# A nanobody against a Desulfomicrobium antibiotic biosynthesis monooxygenase

The starting design was a nanobody (VHH) modelled against a mostly helical face of the antibiotic biosynthesis monooxygenase from Desulfomicrobium. All structures were predicted, and every effect came from comparing computed interfaces, with nothing measured.

Target sequence: MIISLIKIYPATGHAADIIDVFQSVKVLLASVPDCLHATVSIEGDENGAIFYLEKWRSREALDDHLRSSTYMMVLEALEFSCKNPEVSFFDGVEVGGLDVVEIARSVTASFS

Starting nanobody: EVQLVESGGGLVQAGGSLRLSCVASGITIGRHTMAWYRQPPGNERDWVATIALSSGFYADSVKGRFTVSRDNAKNTLYLQMNSLEPEDTATYYCWDFRSKIWGQGTLVTVSS

Co-folded model of the target and the binder:
């Protein structure tokens, strides 16, 4: 599973425009089976950074997306960051859900 | 009250051209991310083109033939359609990602 994480620092007056671009990308990706998830969010109360996350089934599926017309919209949004945007890709395996928390708290509670 | 009204559809011969208009009222479309979709007879709505930030983005099936633009003085989104093919026959809709409003549609029929 590949995770794509983007952090954008919106230029003054462009936060809503950037969010709308990512919403349009998310709509297009809803019909792409190898895109497992796409979401856009905003940091806290300060009208802060915009985070855009995608989850992809495979590296090949991600690479096809990176070459696509859809991804050109993502690249355009990056141009409206007032600082260098942060772009990261992770190759990983989901290690669990709330059970990970339950196990850790049980082990921690056992050690005094 | 926000409205989007499409016009410019009609019957055209294959190889011909049409320009569709989407006039907005109740909002200023300025920098809004907006899109054209089309619904061929008996099919789902398909993405055609998006205007976002400073650029136009296109589905592969229309790239090089269609151009999306806007005129902010007229508060109008355009779709210039050249080299029309029978497969372009559809009802064309405009969509505003900011206000989440569809237009009512304009029918384009391309005869062979």
């Amino acid at each position: 599973m590949i995770i794509s994480l983007i952090k954008i620092y919106p230029a003054t007056g462009h936060a809503a425009d950037i969010i709308d671009v990512f919403q349009s990308v998310k709509v297009l990706l809803a019909s792409v089976p190898d895109c497992l998830h796409a979401t856009v969010s905003i940091e806290g109360d300060e009208n802060g950074a915009i985070f855009y996350l995608e989850k992809w089934r495979s590296r090949e599926a991600l690479d096809d997306h990176l070459r696509s017309s859809t991804y050109m919209m993502v690249l355009e949004a990056l141009e409206f960051s007032c600082k260098n945007p942060e772009v990261s890709f992770f190759d990983g395996v989901e290690v669990g859900g709330l059970d990970v928390v339950e196990i850790a708290r049980s082990v921690t509670a056992s050690f005094s | 009250e926000v409205q989007l009204v499409e016009s410019g559809g009609g019957l055209v011969q294959a190889g011909g051209s049409l320009r569709l208009s989407c006039v907005a009222s109740g909002i200023t479309i300025g920098r809004h991310t907006m899109a054209w979709y089309r619904q061929p007879p008996g099919n789902e709505r398909d993405w055609v083109a998006t205007i976002a930030l400073s650029s136009g983005f296109y589905a592969d099936s229309v790239k090089g033939r269609f151009t999306v633009s806007r005129d902010n003085a007229k508060n109008t989104l355009y779709l210039q359609m050249n080299s029309l093919e029978p497969e372009d026959t559809a009802t064309y809709y405009c969509w505003d990602f900011r206000s989440k409003i569809w237009g009512q549609g304009t029918l384009v029929t391309v005869s062979s």

Residues are numbered sequentially along each chain, without an antibody numbering scheme.

On one side of the site, nanobody R31 in CDR1 formed a salt bridge with target D17, while R98 in CDR3 paired with target D17 and D20. Nearby, the nanobody's T33 rested against target D20 and its F97 against target S24.

The other side was more hydrophobic. Nanobody L53 in CDR2 lay among target D17, V21, E76 and F80, and the nanobody's W47, T50 and F57 gathered around target M73. The CDR2 serines S54 and S55 both hydrogen-bonded to target E76.

## F57W

The first candidate carried F57W in CDR2, which was predicted to be strongly deleterious. The phenylalanine had lain across target M72, M73 and E76, whereas with tryptophan the nanobody could not be placed reliably. The larger ring may have fitted poorly against this helix, although there was no trustworthy structure to confirm it. The starting design was kept.

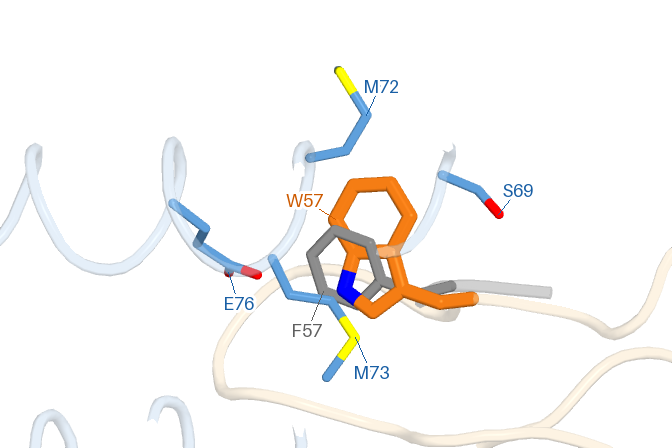
F57W is shown with the old side chain in gray, the new one in orange, and target S69, M72, M73 and E76 in blue. These views use one predicted model apiece and draw its polar contacts as dashes; the text counts only contacts that most of the models share.

## S54G

Predicted affinity rose with S54G, also in CDR2. The serine's hydrogen bond to target E76 disappeared and the glycine made no lasting contact, while nanobody F97 gained a contact with target V27. These changes do not clearly explain the gain. Glycine allows backbone angles that other residues disfavor, so the loop may have settled more comfortably. This candidate became the best design so far.

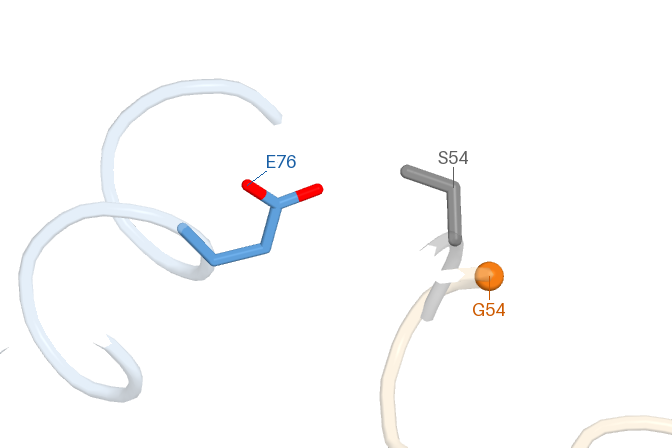
S54G is shown beside target E76.

## R31K and T33H

Together, the CDR1 mutations R31K and T33H were predicted to destabilize the complex severely. Nanobody R31 had touched target H14 and paired with D17, and nanobody T33 had rested on target D20. No dependable binding arrangement emerged for the double mutant. Lysine keeps the charge but lacks arginine's broad hydrogen-bonding group, and histidine is bulkier than threonine, so either could have been responsible. Neither was retained.

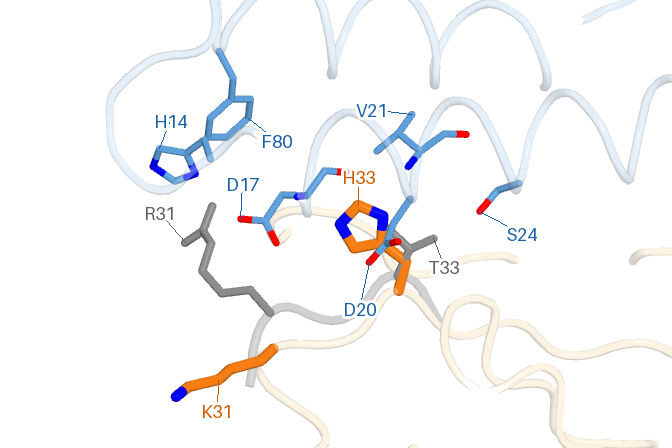
R31K and T33H are shown with target H14, D17, D20, V21, S24 and F80.

## S55R and F97L

The pairing of S55R in CDR2 with F97L in CDR3 was expected to enhance affinity. Where serine had hydrogen-bonded to target E76, arginine lay against that glutamate and formed a salt bridge with it. At nanobody position 97, phenylalanine had covered target Q23, S24 and V27, while leucine met D20, Q23 and S24. Nanobody W47 also reached target S69, but the nanobody's T33 and R98 lost their packing against target D20 and A16, respectively.

Both the charge pairing and the smaller CDR3 side chain were plausible contributors, and this candidate could not separate them. Both mutations joined S54G in the best design so far.

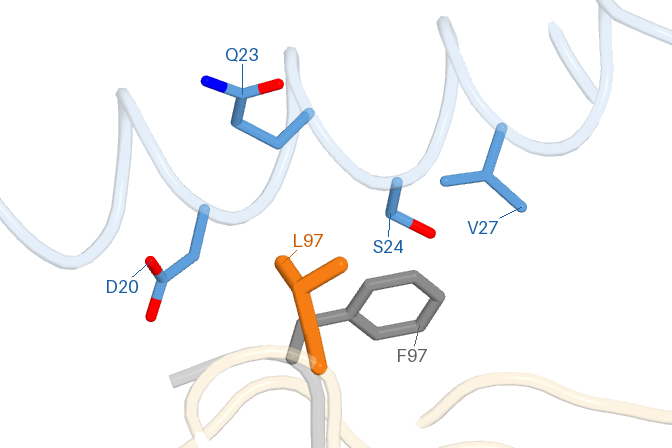
F97L is shown against target D20, Q23, S24 and V27.

## L97A

Shortening the same CDR3 side chain with L97A was predicted to be highly beneficial. Alanine gave up leucine's contacts with target Q23 and S24 and touched only D20. However, nanobody T33 regained its contact with target D20, and nanobody W95 came against target S24.

A small residue here probably let its neighbors sit closer to the helix, which would show how a side chain can make contacts and still hinder the overall fit. The best design so far now carried G54, R55 and A97.

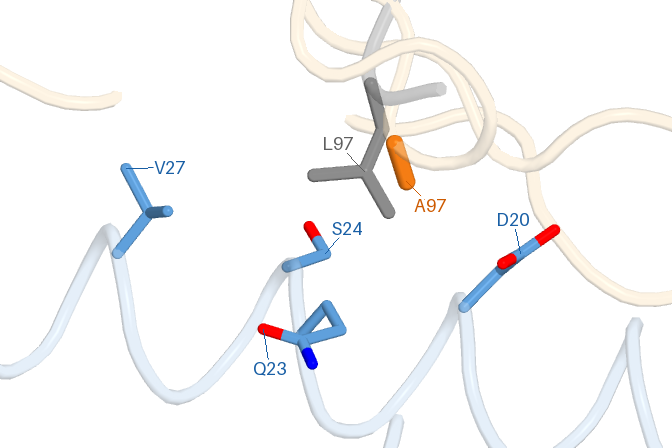
L97A is shown with target D20, Q23, S24 and V27.

## R31L

With R31L in CDR1, predicted affinity fell sharply. Arginine had hydrogen-bonded to the backbone of target G13 and lain against D17 in a salt bridge. Leucine only grazed target H14 and D17, and a new contact between nanobody Y37 and target L28 did not compensate. The likely cause was that a hydrocarbon side chain can neither balance an aspartate's charge nor donate a hydrogen bond. R31 stayed.

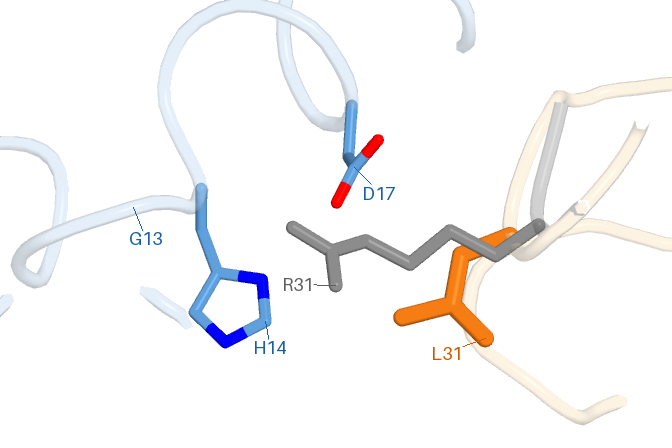
R31L is shown near target G13, H14 and D17.

## K100G

K100G in CDR3 was predicted to be neutral. The lysine had merely brushed target Q23, and glycine had no persistent contact. This positive charge had no acidic partner on the target, which may be why removing it mattered so little. The mutation was not carried forward.

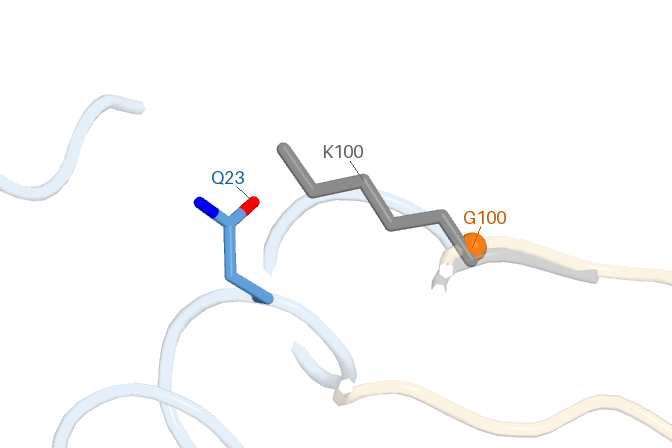
K100G is shown next to target Q23.

## R31F

R31F was expected to reduce affinity greatly. In place of the arginine's interactions with target G13 and D17, the prediction gave no convincing complex. Phenylalanine is large and flat but offers neither a charge nor a side-chain hydrogen-bond donor. Taken with R31L, this suggested that hydrophobic bulk could not replace arginine's polar chemistry, and the candidate was dropped.

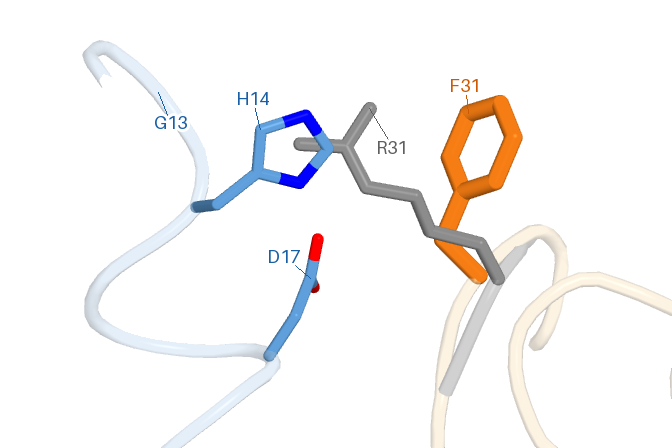
R31F is overlaid on the earlier design's pose, with target G13, H14 and D17.

## G30S

Predicted affinity was essentially unchanged by G30S in CDR1. Neither glycine nor serine engaged the target consistently. The adjacent nanobody R31 gained a hydrogen bond to target H14 and lost its packing against D17, possibly an even trade. The best design so far kept G30.

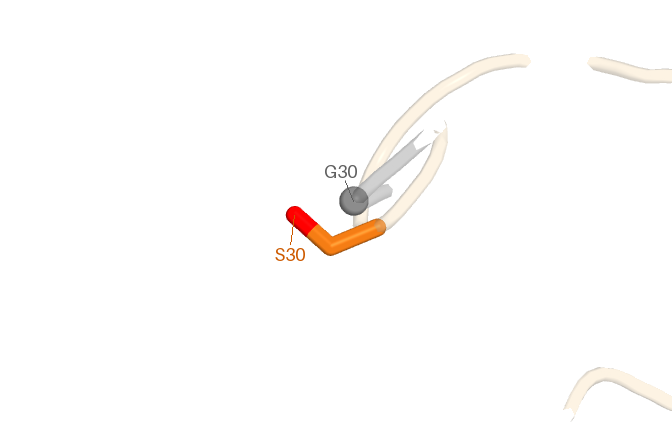
G30S is shown with no target residue close enough to be drawn.

## T33R

The CDR1 mutation T33R was predicted to be severely deleterious. Threonine had sat against target D20, and with arginine the nanobody's position became uncertain. A positive charge beside an aspartate might look attractive, but the long side chain probably lacked room. Crowding would also fit the earlier candidate containing T33H, although R31K confounded that result. T33 was retained.

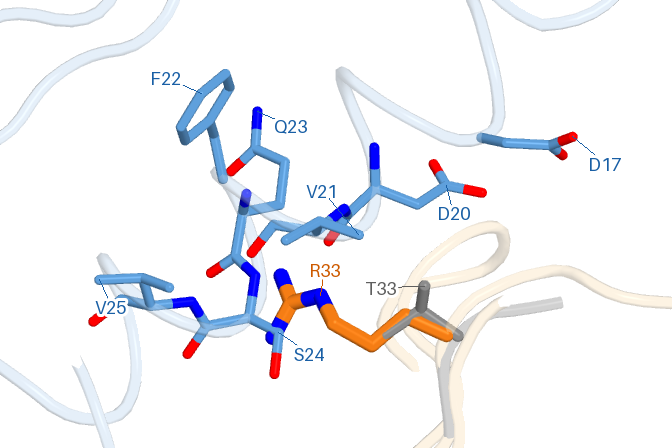
T33R is overlaid on the earlier design's pose, with target D17 and the stretch from D20 to V25.

## F57Y

Adding a hydroxyl to the CDR2 ring through F57Y left the predicted stability of the complex about the same. Tyrosine preserved the contacts with target M72 and M73 but lost the one with E76. Aromatic rings pack well against methionine, and that seemed to be the more important part of this position's role. The mutation was not adopted.

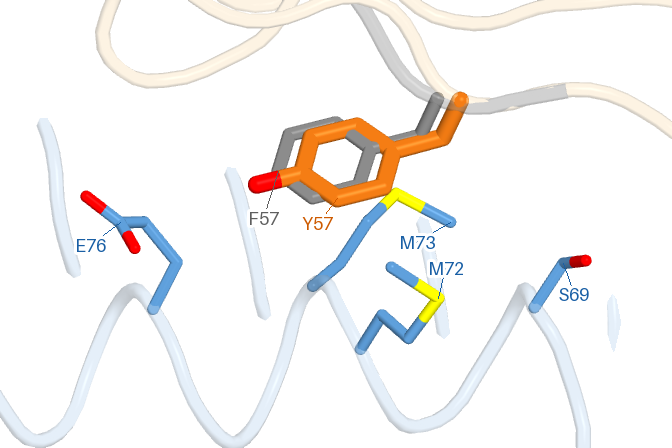
F57Y is shown against target S69, M72, M73 and E76.

## F57Y and A97R

When F57Y was combined with A97R, predicted affinity fell steeply. Nanobody F57 had contacted target M72, M73 and E76, and nanobody A97 had touched target D20, but the new candidate yielded no reliable placement. Because F57Y alone had been neutral, A97R was the likely cause, by itself or in combination. That reading agreed with the gain from L97A, since both suggested little space at position 97. Both mutations were set aside.

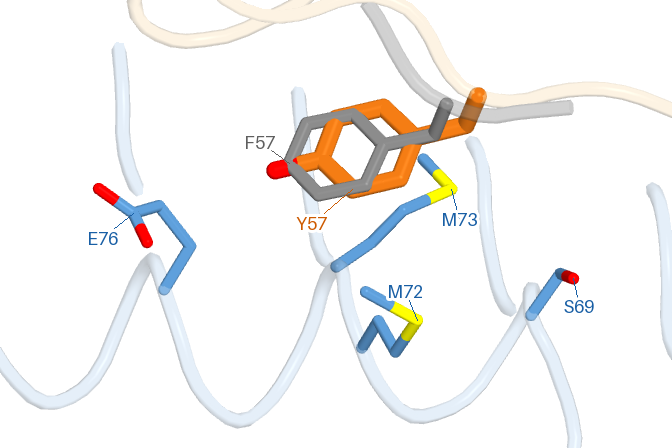
F57Y from the double mutant is shown with target S69, M72, M73 and E76.

## T33S

T33S was expected to have no appreciable effect on affinity. Serine stayed against target D20 and added a backbone hydrogen bond with it, along with a hydrogen bond to target S24. Nanobody W95 also reached target Q23. New hydrogen bonds often just replace those made with water, which may be why they brought no clear benefit. The position appeared to tolerate either small hydroxyl residue, and threonine remained.

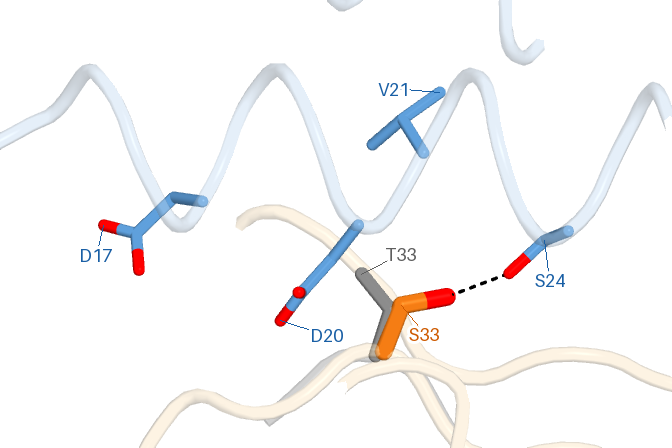
T33S is shown among target D17, D20, V21 and S24.

## F57I

F57I was predicted to destabilize the complex. Isoleucine still met target M72 and M73 but no longer E76. Elsewhere, nanobody L53 lost contact with target A77, and nanobody Y37 gained one with target L28.

Tyrosine had lost the E76 contact without penalty, so that loss alone was an unlikely explanation. More plausibly, a branched side chain covered the methionines less well than a flat ring and shifted CDR2. F57 was kept.

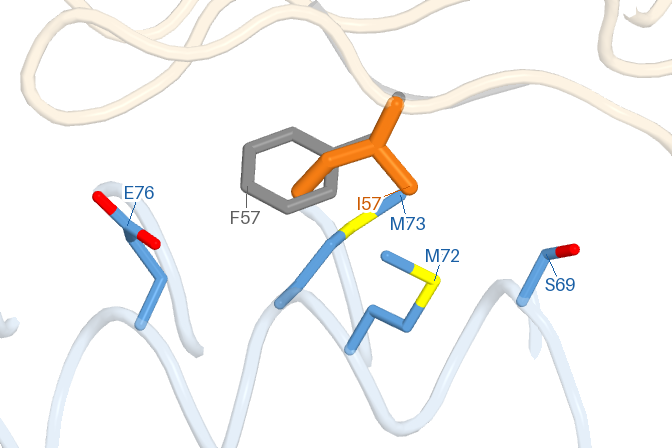
F57I is shown beside target S69, M72, M73 and E76.

## Y58F

The prediction for Y58F in CDR2 was neutral. Both tyrosine and phenylalanine made a backbone hydrogen bond with target S69, an interaction that did not require the ring's hydroxyl. The best design so far was left as it was.

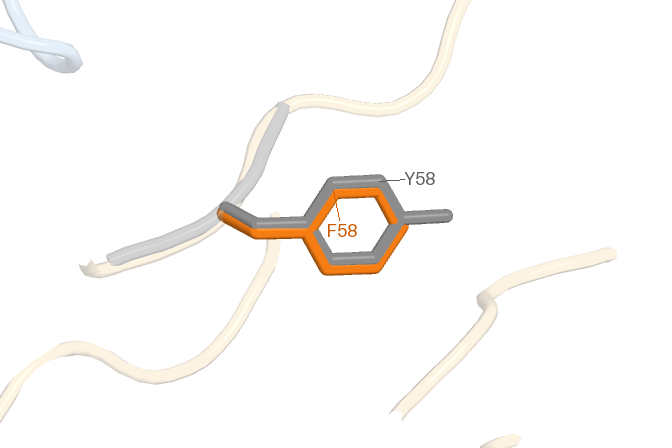
Y58F is shown without target residues, as none lay near enough to draw.

## R55Q

Predicted affinity held steady with R55Q in CDR2. Glutamine still lay against target E76 and replaced the salt bridge with a hydrogen bond. A long polar side chain therefore seemed sufficient, a reason not to credit the earlier gain from S55R and F97L to the new charge. R55 stayed in place.

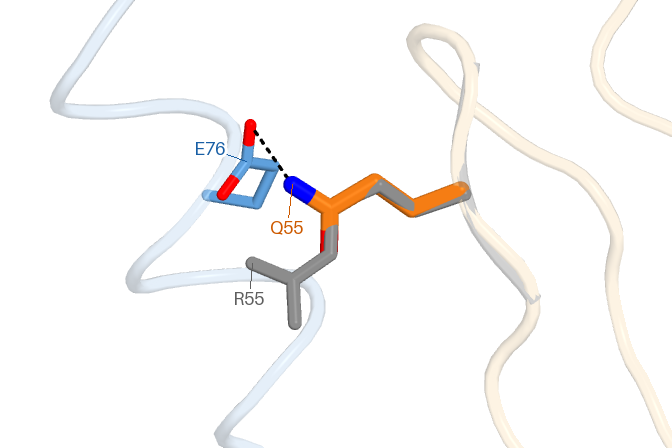
R55Q is shown with target E76.

## The final design

The best design overall was the candidate produced by L97A. It differed from the start by S54G, S55R and F97A, had a confidently modelled interface, and was predicted to form a much more stable complex.

Final nanobody: EVQLVESGGGLVQAGGSLRLSCVASGITIGRHTMAWYRQPPGNERDWVATIALGRGFYADSVKGRFTVSRDNAKNTLYLQMNSLEPEDTATYYCWDARSKIWGQGTLVTVSS

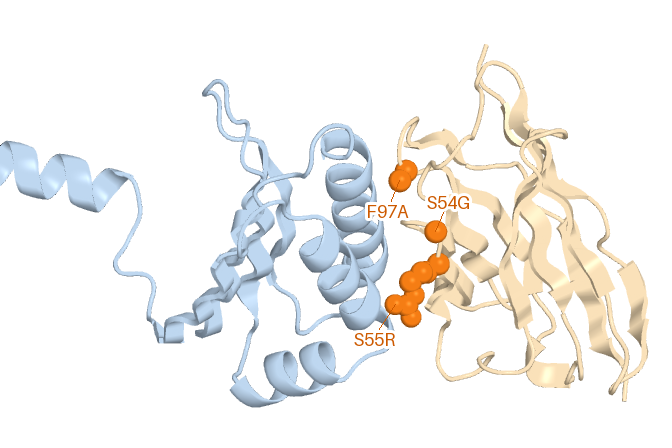
The final complex is shown with the target in pale blue, the nanobody in pale orange, and the side chains that differ from the start as orange spheres.

## What this target wants from a binder

The predictions favored arginines at nanobody positions 31 and 98, facing the acidic patch at target D17 and D20, although only R31 was probed by mutation. Beside them, they favored small residues: threonine or serine at 33, and alanine at 97, which apparently let nanobody W95 settle against target S24 and V27.

Over target M72 and M73, the preferred residue at nanobody position 57 was phenylalanine or tyrosine. The nanobody's W47, T50 and L53 supplied further packing, and its D60, K63 and Y58 hydrogen-bonded with target S69, but of these only Y58 was varied. Near target E76, glycine was favored over serine at nanobody position 54, and arginine and glutamine served about equally at 55. The mutations tried at 30, 58 and 100 made little difference.

The predictions argued against hydrophobic replacements for R31, tryptophan or isoleucine at 57, and bulky residues at 33 or 97. At those last two positions, fit appeared to matter more than offering a positive charge to target D20.